# Reading a nanobody interface with a bacterial DUF302 protein

The target is a bacterial DUF302 domain-containing protein: MKCGLKKKVTLPFAQSIANIKKELSNEGFLVLTEFNMRAILKDALGVEFESYILLGVLNPAFTHRILISQKEAGIFLPIQIAIYEEFGEIWVCSELASDSMGGAENPQLADIAAEMDISIGRAMERV

The starting nanobody, numbered sequentially along its chain, is: QVQLVESGGGSVQPGGSLRLSCVVSGYTSSIREMGWFRQVPGKGLEWVSGIYVGNSKTYYADSVKGRFTISQDNAKNTVYLQMNSLKPEDTAMYYCAAFTFDSPYTVAEEYWGKGTQVTVSS

This is the structural model for those sequences.
């Protein structure tokens, strides 16, 4: 399985998250969910894990258009973005809306998903 | 609660130096990272430099690498930004930020100062 967009970043871990949130906000995205996977795994299983944050993000304007076009497509929202440490490096991985909503069955939805991917891509380029 | 107060801003000529200070008060033992950000009016917030509190590992944006130095004095709960060889493009409001990891169900709490102005002009 491949994430849609992946980039290495060279900031401290929490500052990387703050920076991606800022760039997403500049593109009109809200961060709706934030999961600290390291903390969840420690609490639930007692295991230590490298730092791993999962963000669920949503742009209200795109979301409105998506739900008008095809209401059940809401199950593909929010868009997931992972920020994690691996071997001393920090990575940001974003899914693409077109991977779930880009099918030929609804060309209008596919067009909206493609527009959203471009917006996510701009945010990812600036982190 | 964590509170941050920046100081040390001012006006300097190109090539000059300034040292910014960020004094942290409140519940400081949970802070894992400190950083400096800046904002030019009409532009977005830009990350400048960061430090891991536990091991003092430092990081710099490419635009300031070699000119700026972030440091900490944990006895005084203070983080510094030494800014040398200042350029007109360094003109901005500089903000100190602190990042905590107090809850297993949240990412991090962010605390921001009110900023200190740095102006570099002839």
């Amino acid at each position: 399985m491949k994430c849609g967009l992946k980039k290495k970043v060279t900031l401290p871990f929490a500052q990387s998250i703050a920076n991606i949130k800022k760039e997403l906000s500049n593109e009109g995205f809200l961060v709706l969910t934030e999961f600290n996977m390291r903390a969840i795994l420690k609490d639930a299983l007692g295991v230590e894990f490298e730092s791993y944050i999962l963000l669920g993000v949503l742009n209200p304007a795109f979301t409105h258009r998506i739900l008008i076009s095809q209401k059940e497509a809401g199950i593909f929202l929010p868009i997931q973005i992972a920020i994690y440490e691996e071997f001393g490096e920090i990575w940001v991985c974003s899914e693409l809306a077109s991977d779930s909503m880009g099918g030929a069955e609804n060309p209008q939805l596919a067009d909206i998903a493609a527009e959203m991917d471009i917006s996510i891509g701009r945010a990812m380029e600036r982190v | 609660q964590v509170q941050l107060v920046e100081s040390g801003g001012g006006s300097v000529q190109p090539g000059g130096s300034l040292r910014l200070s960020c004094v942290v008060s409140g519940y400081t033992s949970s802070i894992r990272e400190m950083g400096w950000f800046r904002q030019v009016p009409g532009k977005g917030l830009e990350w400048v430099s960061g430090i891991y509190v536990g091991n003092s590992k430092t990081y710099y944006a490419d635009s300031v690498k070699g000119r700026f130095t972030i440091s900490q004095d944990n006895a005084k709960n203070t983080v510094y930004l030494q800014m040398n060889s200042l350029k007109p493009e360094d003109t901005a409001m500089y903000y100190c930020a602190a990042f905590t990891f107090d809850s297993p169900y949240t990412v991090a709490e962010e605390y921001w100062g009110k900023g200190t102005q740095v102006t570099v002009s002839s």

All structures and outcomes here are computed rather than measured, so every effect on binding is a prediction.

## CDR3 and the patch around target Ile17

What happens when the binder's CDR3 takes two tyrosines, V107Y and E110Y?

Result: The variant scores far below the starting design, which remains the parent. Binder Val107 originally rests against target Ile17, Glu34 and Ile53, while binder Glu110 only grazes target Ala18. The variant cannot be placed reliably on the target. Tyrosine may be too bulky at 107, but this step does not separate the two replacements.

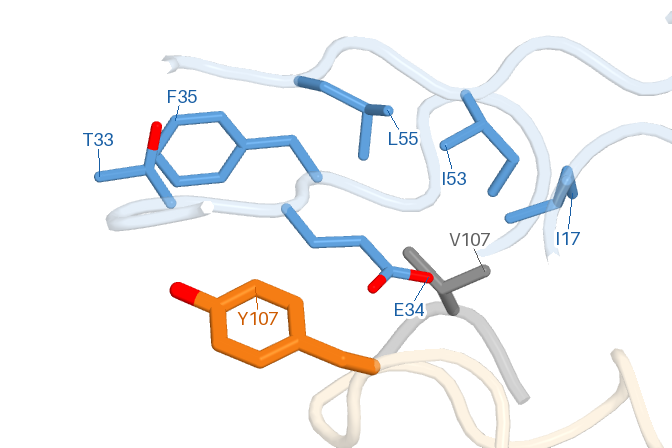
V107Y is shown with the old side chain in gray, the new in orange, and target Ile17, Thr33, Glu34, Phe35, Ile53 and Leu55 in blue. The close-ups each come from a single predicted structure, whose polar contacts are dashed; only those that persist from model to model count as bonds in the text.

How does the same loop respond to T106K with V107A?

Result: The pair is computed to be favorable and becomes the parent. Binder Thr106 had only brushed target Asn36, and neither Lys106 nor Ala107 holds a lasting contact here. However, binder Asp102 gains a hydrogen bond to target Asn36. The loop may settle differently, though neither replacement can take the credit alone.

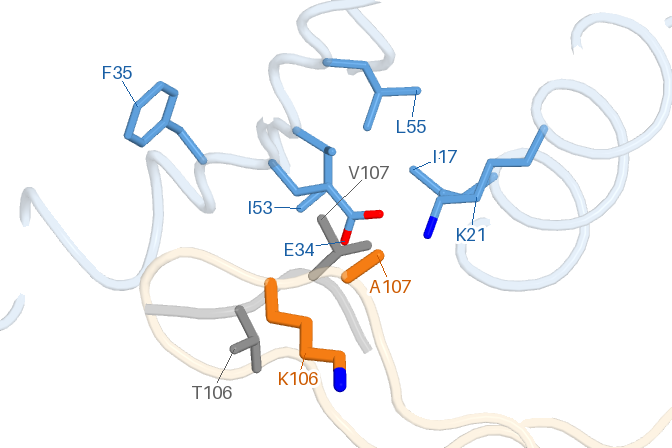
V107A and T106K are shown with target Ile17, Lys21, Glu34, Phe35, Ile53 and Leu55.

## Around the target helix at Ala14

What follows from I51A in CDR2 together with A108Y in CDR3?

Result: The variant scores about level with the parent and is not kept. Binder Tyr108 lies against target Ala14, Ile17, Ala18 and Lys21, where alanine had no regular contact, and binder Ala107 meets target Ile53. The hydrogen bond from binder Asp102 to target Asn36 disappears, perhaps offsetting the added packing.

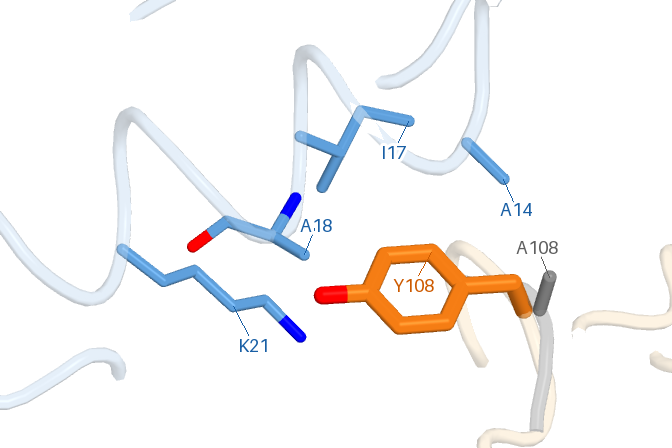
A108Y is shown with target Ala14, Ile17, Ala18 and Lys21.

And what does I51A do alone?

Result: The calculation is essentially indifferent, and the parent stays. Whether isoleucine or alanine, binder residue 51 only skims target Pro12 and Gln15. This suggests that A108Y was also roughly neutral in the previous step.

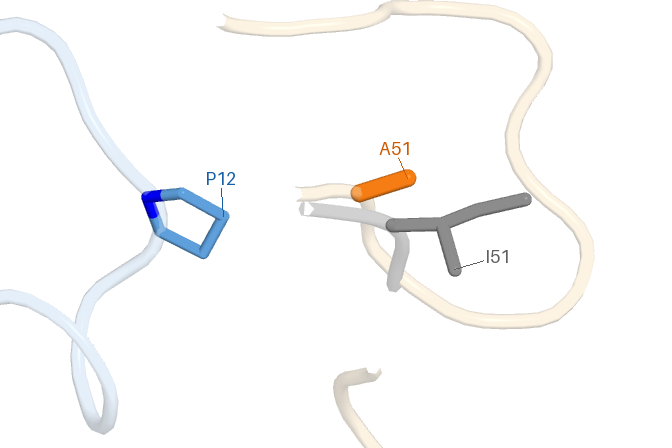
I51A is shown with target Pro12.

What about a larger ring in CDR3, through F99W?

Result: Predicted binding is about unchanged, so Phe99 stays. Tryptophan covers the same target residues as phenylalanine, namely Ala14, Gln15 and Ala18. The extra ring finds no new partner, and binder Glu33 loses a hydrogen bond to target Gln15.

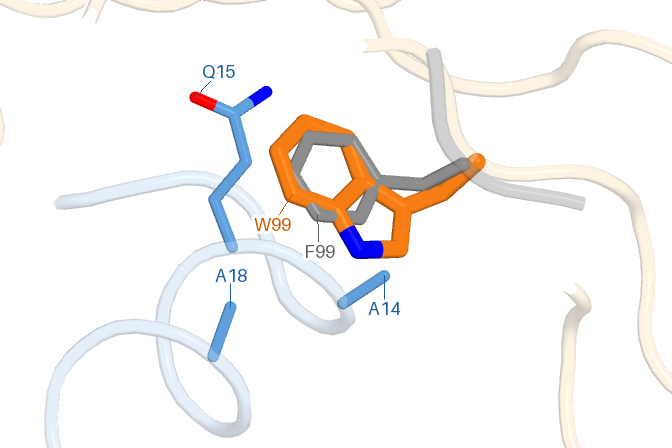
F99W is shown with target Ala14, Gln15 and Ala18.

What if two rings each acquire a hydroxyl, through F99Y and F101Y?

Result: The pair is strongly disfavored by the calculation and is dropped. In the parent, binder Phe99 sits against the target helix, while Phe101 has no consistent contact. The variant yields no trustworthy binding arrangement, so contacts cannot explain the loss or assign it to either hydroxyl.

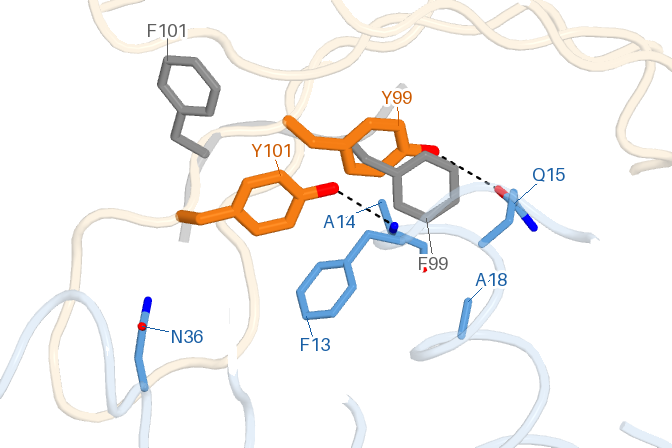
F99Y and F101Y are shown with target Phe13, Ala14, Gln15, Ala18 and Asn36.

How does F99Y fare alongside Y105F and A108Y?

Result: This trio outperforms the parent in silico and is carried forward. Binder Tyr99 keeps its packing against target Ala14 and forms a hydrogen bond to target Gln15. Two previously unengaged binder positions join in: Phe105 meets target Phe35, and Tyr108 covers target Ala14 and Ile17. Binder Phe37 also settles against target Gln15, which loses its hydrogen bonds to binder Glu33 and Met34. Covering nonpolar surface with rings plausibly helps, but no single replacement is isolated.

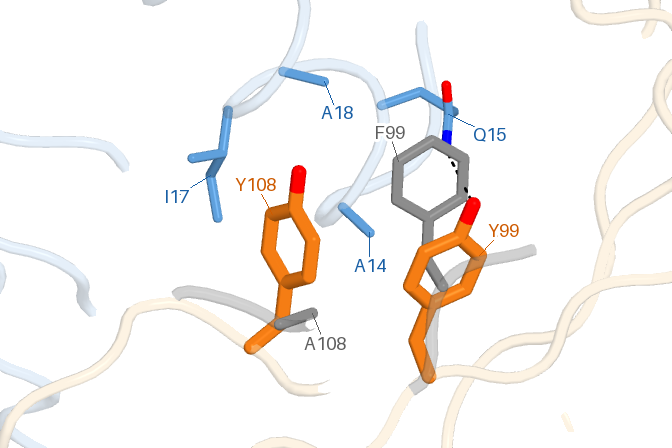
F99Y and A108Y are shown with target Ala14, Gln15, Ile17 and Ala18.

## The flanks at target Pro12 and Ile40

What comes of pairing Y59Q in CDR2 with P104G in CDR3?

Result: This is a much poorer predicted binder, and the parent stands. Binder Gln59 retains tyrosine's contacts with target Leu11 and Pro12 and adds a hydrogen bond to the target Thr10 backbone. Binder Gly104, however, loses proline's packing against target Ile40 and its backbone hydrogen bond with target Asn36. Glycine may loosen the loop, although losing the ring at 59 could also matter.

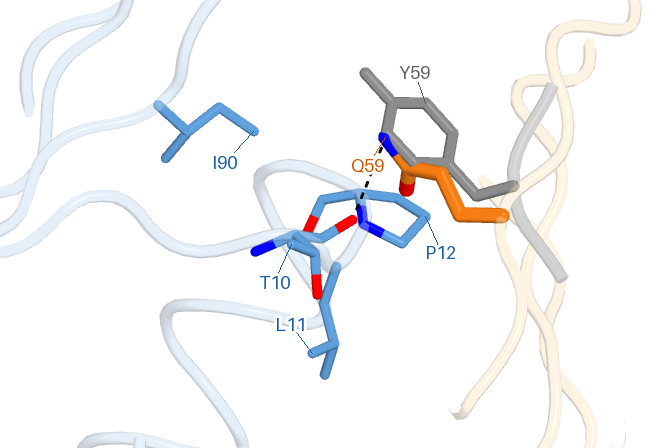
Y59Q is shown with target Thr10, Leu11, Pro12 and Ile90.

Where do Y52T, Y59F and A107L take the design?

Result: It scores far below the parent, and none is kept. Binder Tyr52 had packed against target Pro12, Phe13 and Glu85, with hydrogen bonds to the latter two; threonine scarcely reaches Pro12. Binder Phe59 still covers target Leu11 and Pro12, adding Thr10. Binder Leu107 touches target Glu34, Asn36 and Ile53, but loses alanine's Ile17 contact and backbone hydrogen bond to Glu34. The whole binder shifts, possibly because of the missing ring at 52, the bulk at 107, or both.

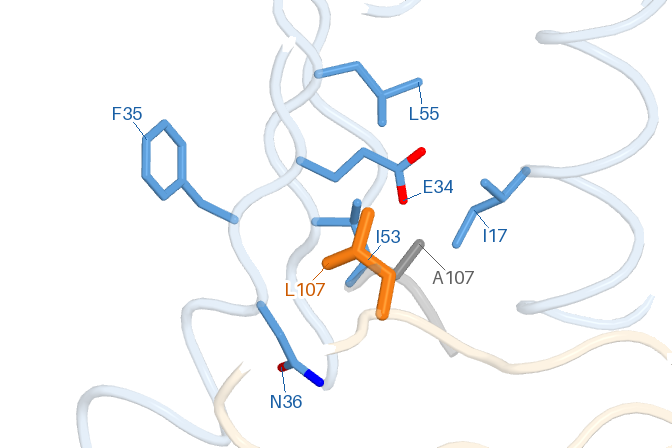
A107L is shown with target Ile17, Glu34, Phe35, Asn36, Ile53 and Leu55.

What does P104I do by itself?

Result: The replacement is computed to be unfavorable, so proline stays. Binder Ile104 preserves the backbone hydrogen bond with target Asn36 and extends its packing from target Ile40 to Ala39 and Asp43. Elsewhere, binder Glu33 gains contacts, while binder Phe37 and Trp47 lose packing against target Gln15, and binder Tyr52 loses its bond to target Glu85. Proline's rigidity may matter more than side-chain reach, which would also fit the glycine step.

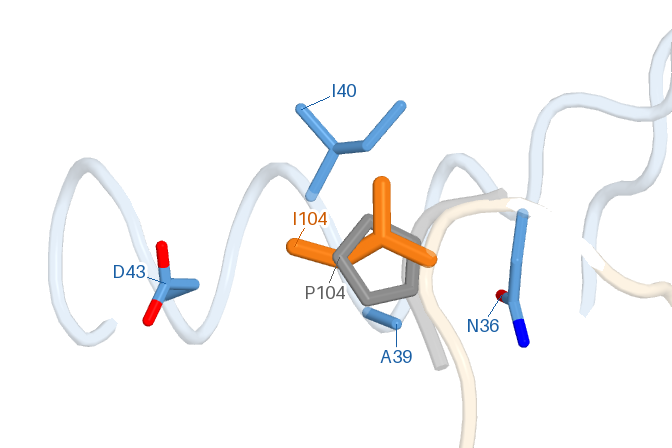
P104I is shown with target Asn36, Ala39, Ile40 and Asp43.

## CDR3 between target Ala14 and Arg38

How do D102S and Y108H work together?

Result: They underperform the parent by a wide margin in silico and are discarded. Binder Ser102, like aspartate, only brushes target Asn36 and Ala39. Binder His108, like tyrosine, rests on target Ala14 and Ile17, and binder Arg32 gains a hydrogen bond to target Ser51. These contacts do not explain the drop, though the lost charge or smaller ring might.

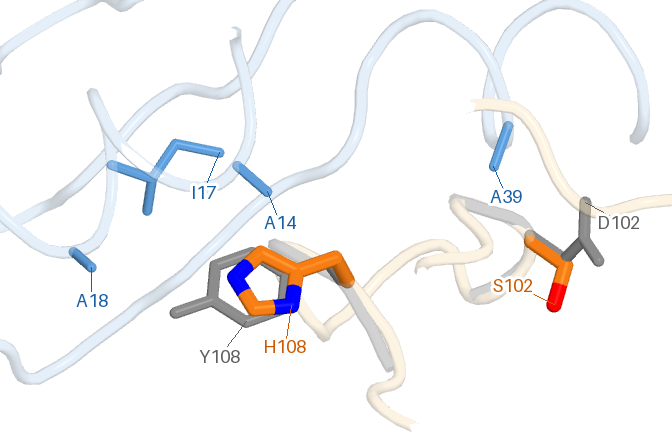
Y108H and D102S are shown with target Ala14, Ile17, Ala18 and Ala39.

What is the effect of Y59W, S103G and Y108R?

Result: The combination is computed to be about neutral and is not adopted. Binder Trp59 covers target Leu11 and Pro12 as tyrosine did. Binder Gly103 keeps the hydrogen bond to target Asn36, which uses its backbone and needs no side chain. Binder Arg108 gives up target Ile17 but still touches Ala14 and bonds to its backbone. Each replacement may be tolerated, or their effects may cancel.

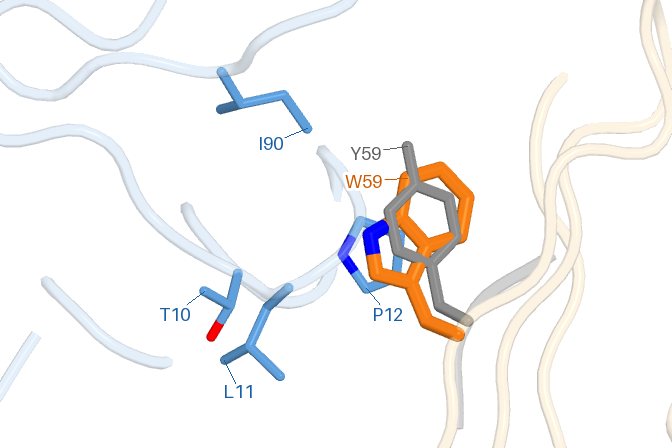
Y59W is shown with target Thr10, Leu11, Pro12 and Ile90.

What if an acid becomes an aromatic, as in D102W?

Result: The calculation disfavors it, and Asp102 remains. Aspartate lightly touches target Asn36 and Ala39, whereas tryptophan finds no stable partner. Target Gln15 also trades packing with binder Phe37 and Trp47 for hydrogen bonds with binder Glu33 and Met34. Both replacements tried at 102 remove a negative charge near target Arg38, so lost attraction is a reasonable inference.

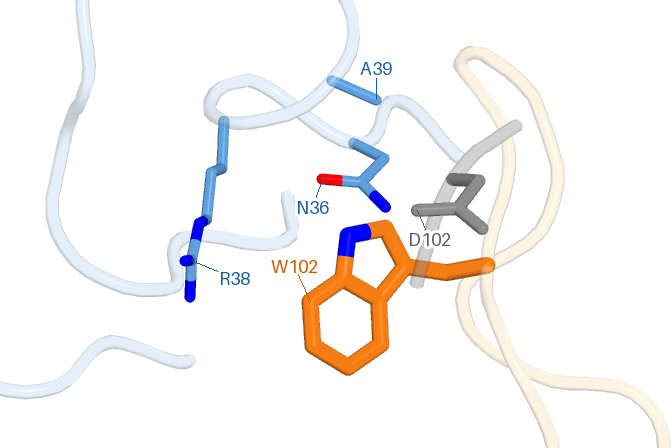
D102W is shown with target Asn36, Arg38 and Ala39.

How does F101Y behave in the present parent?

Result: It gives a better predicted binder, which becomes the parent. Binder Phe101 by now lies against target Phe13 and Ala14, with its backbone bonded to target Asn36. Tyrosine keeps all this and adds a backbone hydrogen bond to target Arg38. Binder Glu33 regains bonds to target Gln15, while binder Phe37 and Trp47 lose some packing, so the hydroxyl may act indirectly. Tyr99 and Tyr101 were strongly disfavored together before Phe105 and Tyr108 arrived, suggesting that the surrounding loop decides their value.

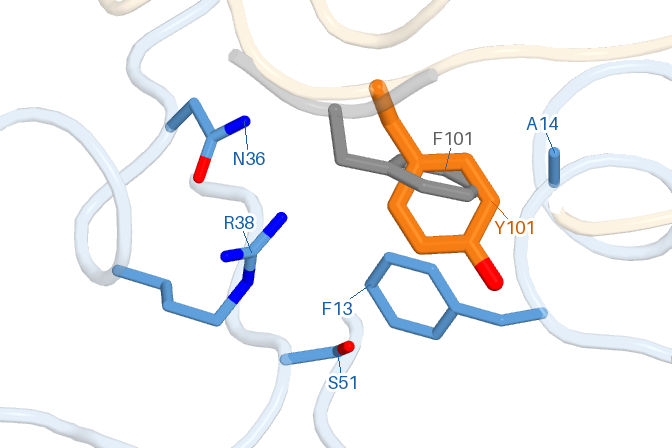
F101Y is shown with target Phe13, Ala14, Asn36, Arg38 and Ser51.

## The edges of CDR1 and CDR2

What happens with R32N and S56G?

Result: The variant scores far below the parent and is set aside. Binder Arg32 sits near the likewise positive target Arg38, which Asn32 hardly touches. Binder residue 56 makes no lasting contact either way. Although the apparent repulsion is gone, binder Glu33 loses its packing against target Phe13 and its bonds to target Gln15, as binder Phe37 and Trp47 regain packing. Arginine may help position its neighbor, or glycine may loosen CDR2.

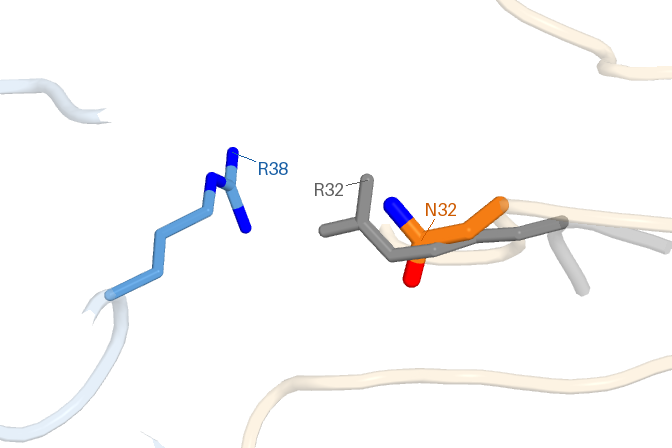
R32N is shown with target Arg38.

## The whole interface

The best design carries F99Y, F101Y, Y105F, T106K, V107A and A108Y. It is a far better predicted binder than the start, and its interface is modeled with confidence.

Its sequence is: QVQLVESGGGSVQPGGSLRLSCVVSGYTSSIREMGWFRQVPGKGLEWVSGIYVGNSKTYYADSVKGRFTISQDNAKNTVYLQMNSLKPEDTAMYYCAAYTYDSPFKAYEEYWGKGTQVTVSS

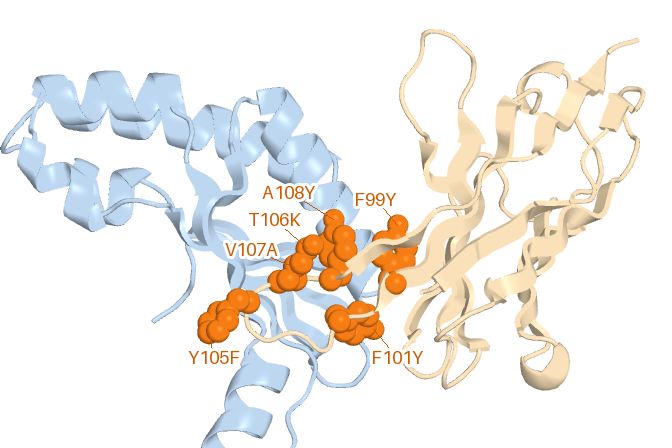
The final complex is shown with the target in pale blue, the binder in pale orange, and side chains that differ from the start as orange spheres.

The predictions favor aromatic cover from target Leu11 to Lys21. Binder Trp47, Tyr52 and Tyr59 gather around target Leu11 and Pro12, while binder Tyr99, Tyr101 and Tyr108 line the adjoining helix. Binder Glu33 bonds to the backbone at the start of that helix, a natural site for an acidic side chain.

Along target Glu34 to Ile40, they favor a binder with a nonpolar ring at 105 against target Phe35, rigid proline at 104, and aspartate at 102, which ends up in a salt bridge with target Arg38. Small alanine suits 107, where it arrived with Lys106, and the CDR3 backbone supplies hydrogen bonds to target Glu34, Asn36 and Arg38.

The calculations argue against replacing binder Pro104 or Asp102. Less certainly, because these changes came in groups, they caution against bulk at 107, a small side chain at 52, and losing the ring at 59 or the arginine at 32. Extra contacts alone do not ensure better predicted binding, so each replacement needs judging within the loop that carries it.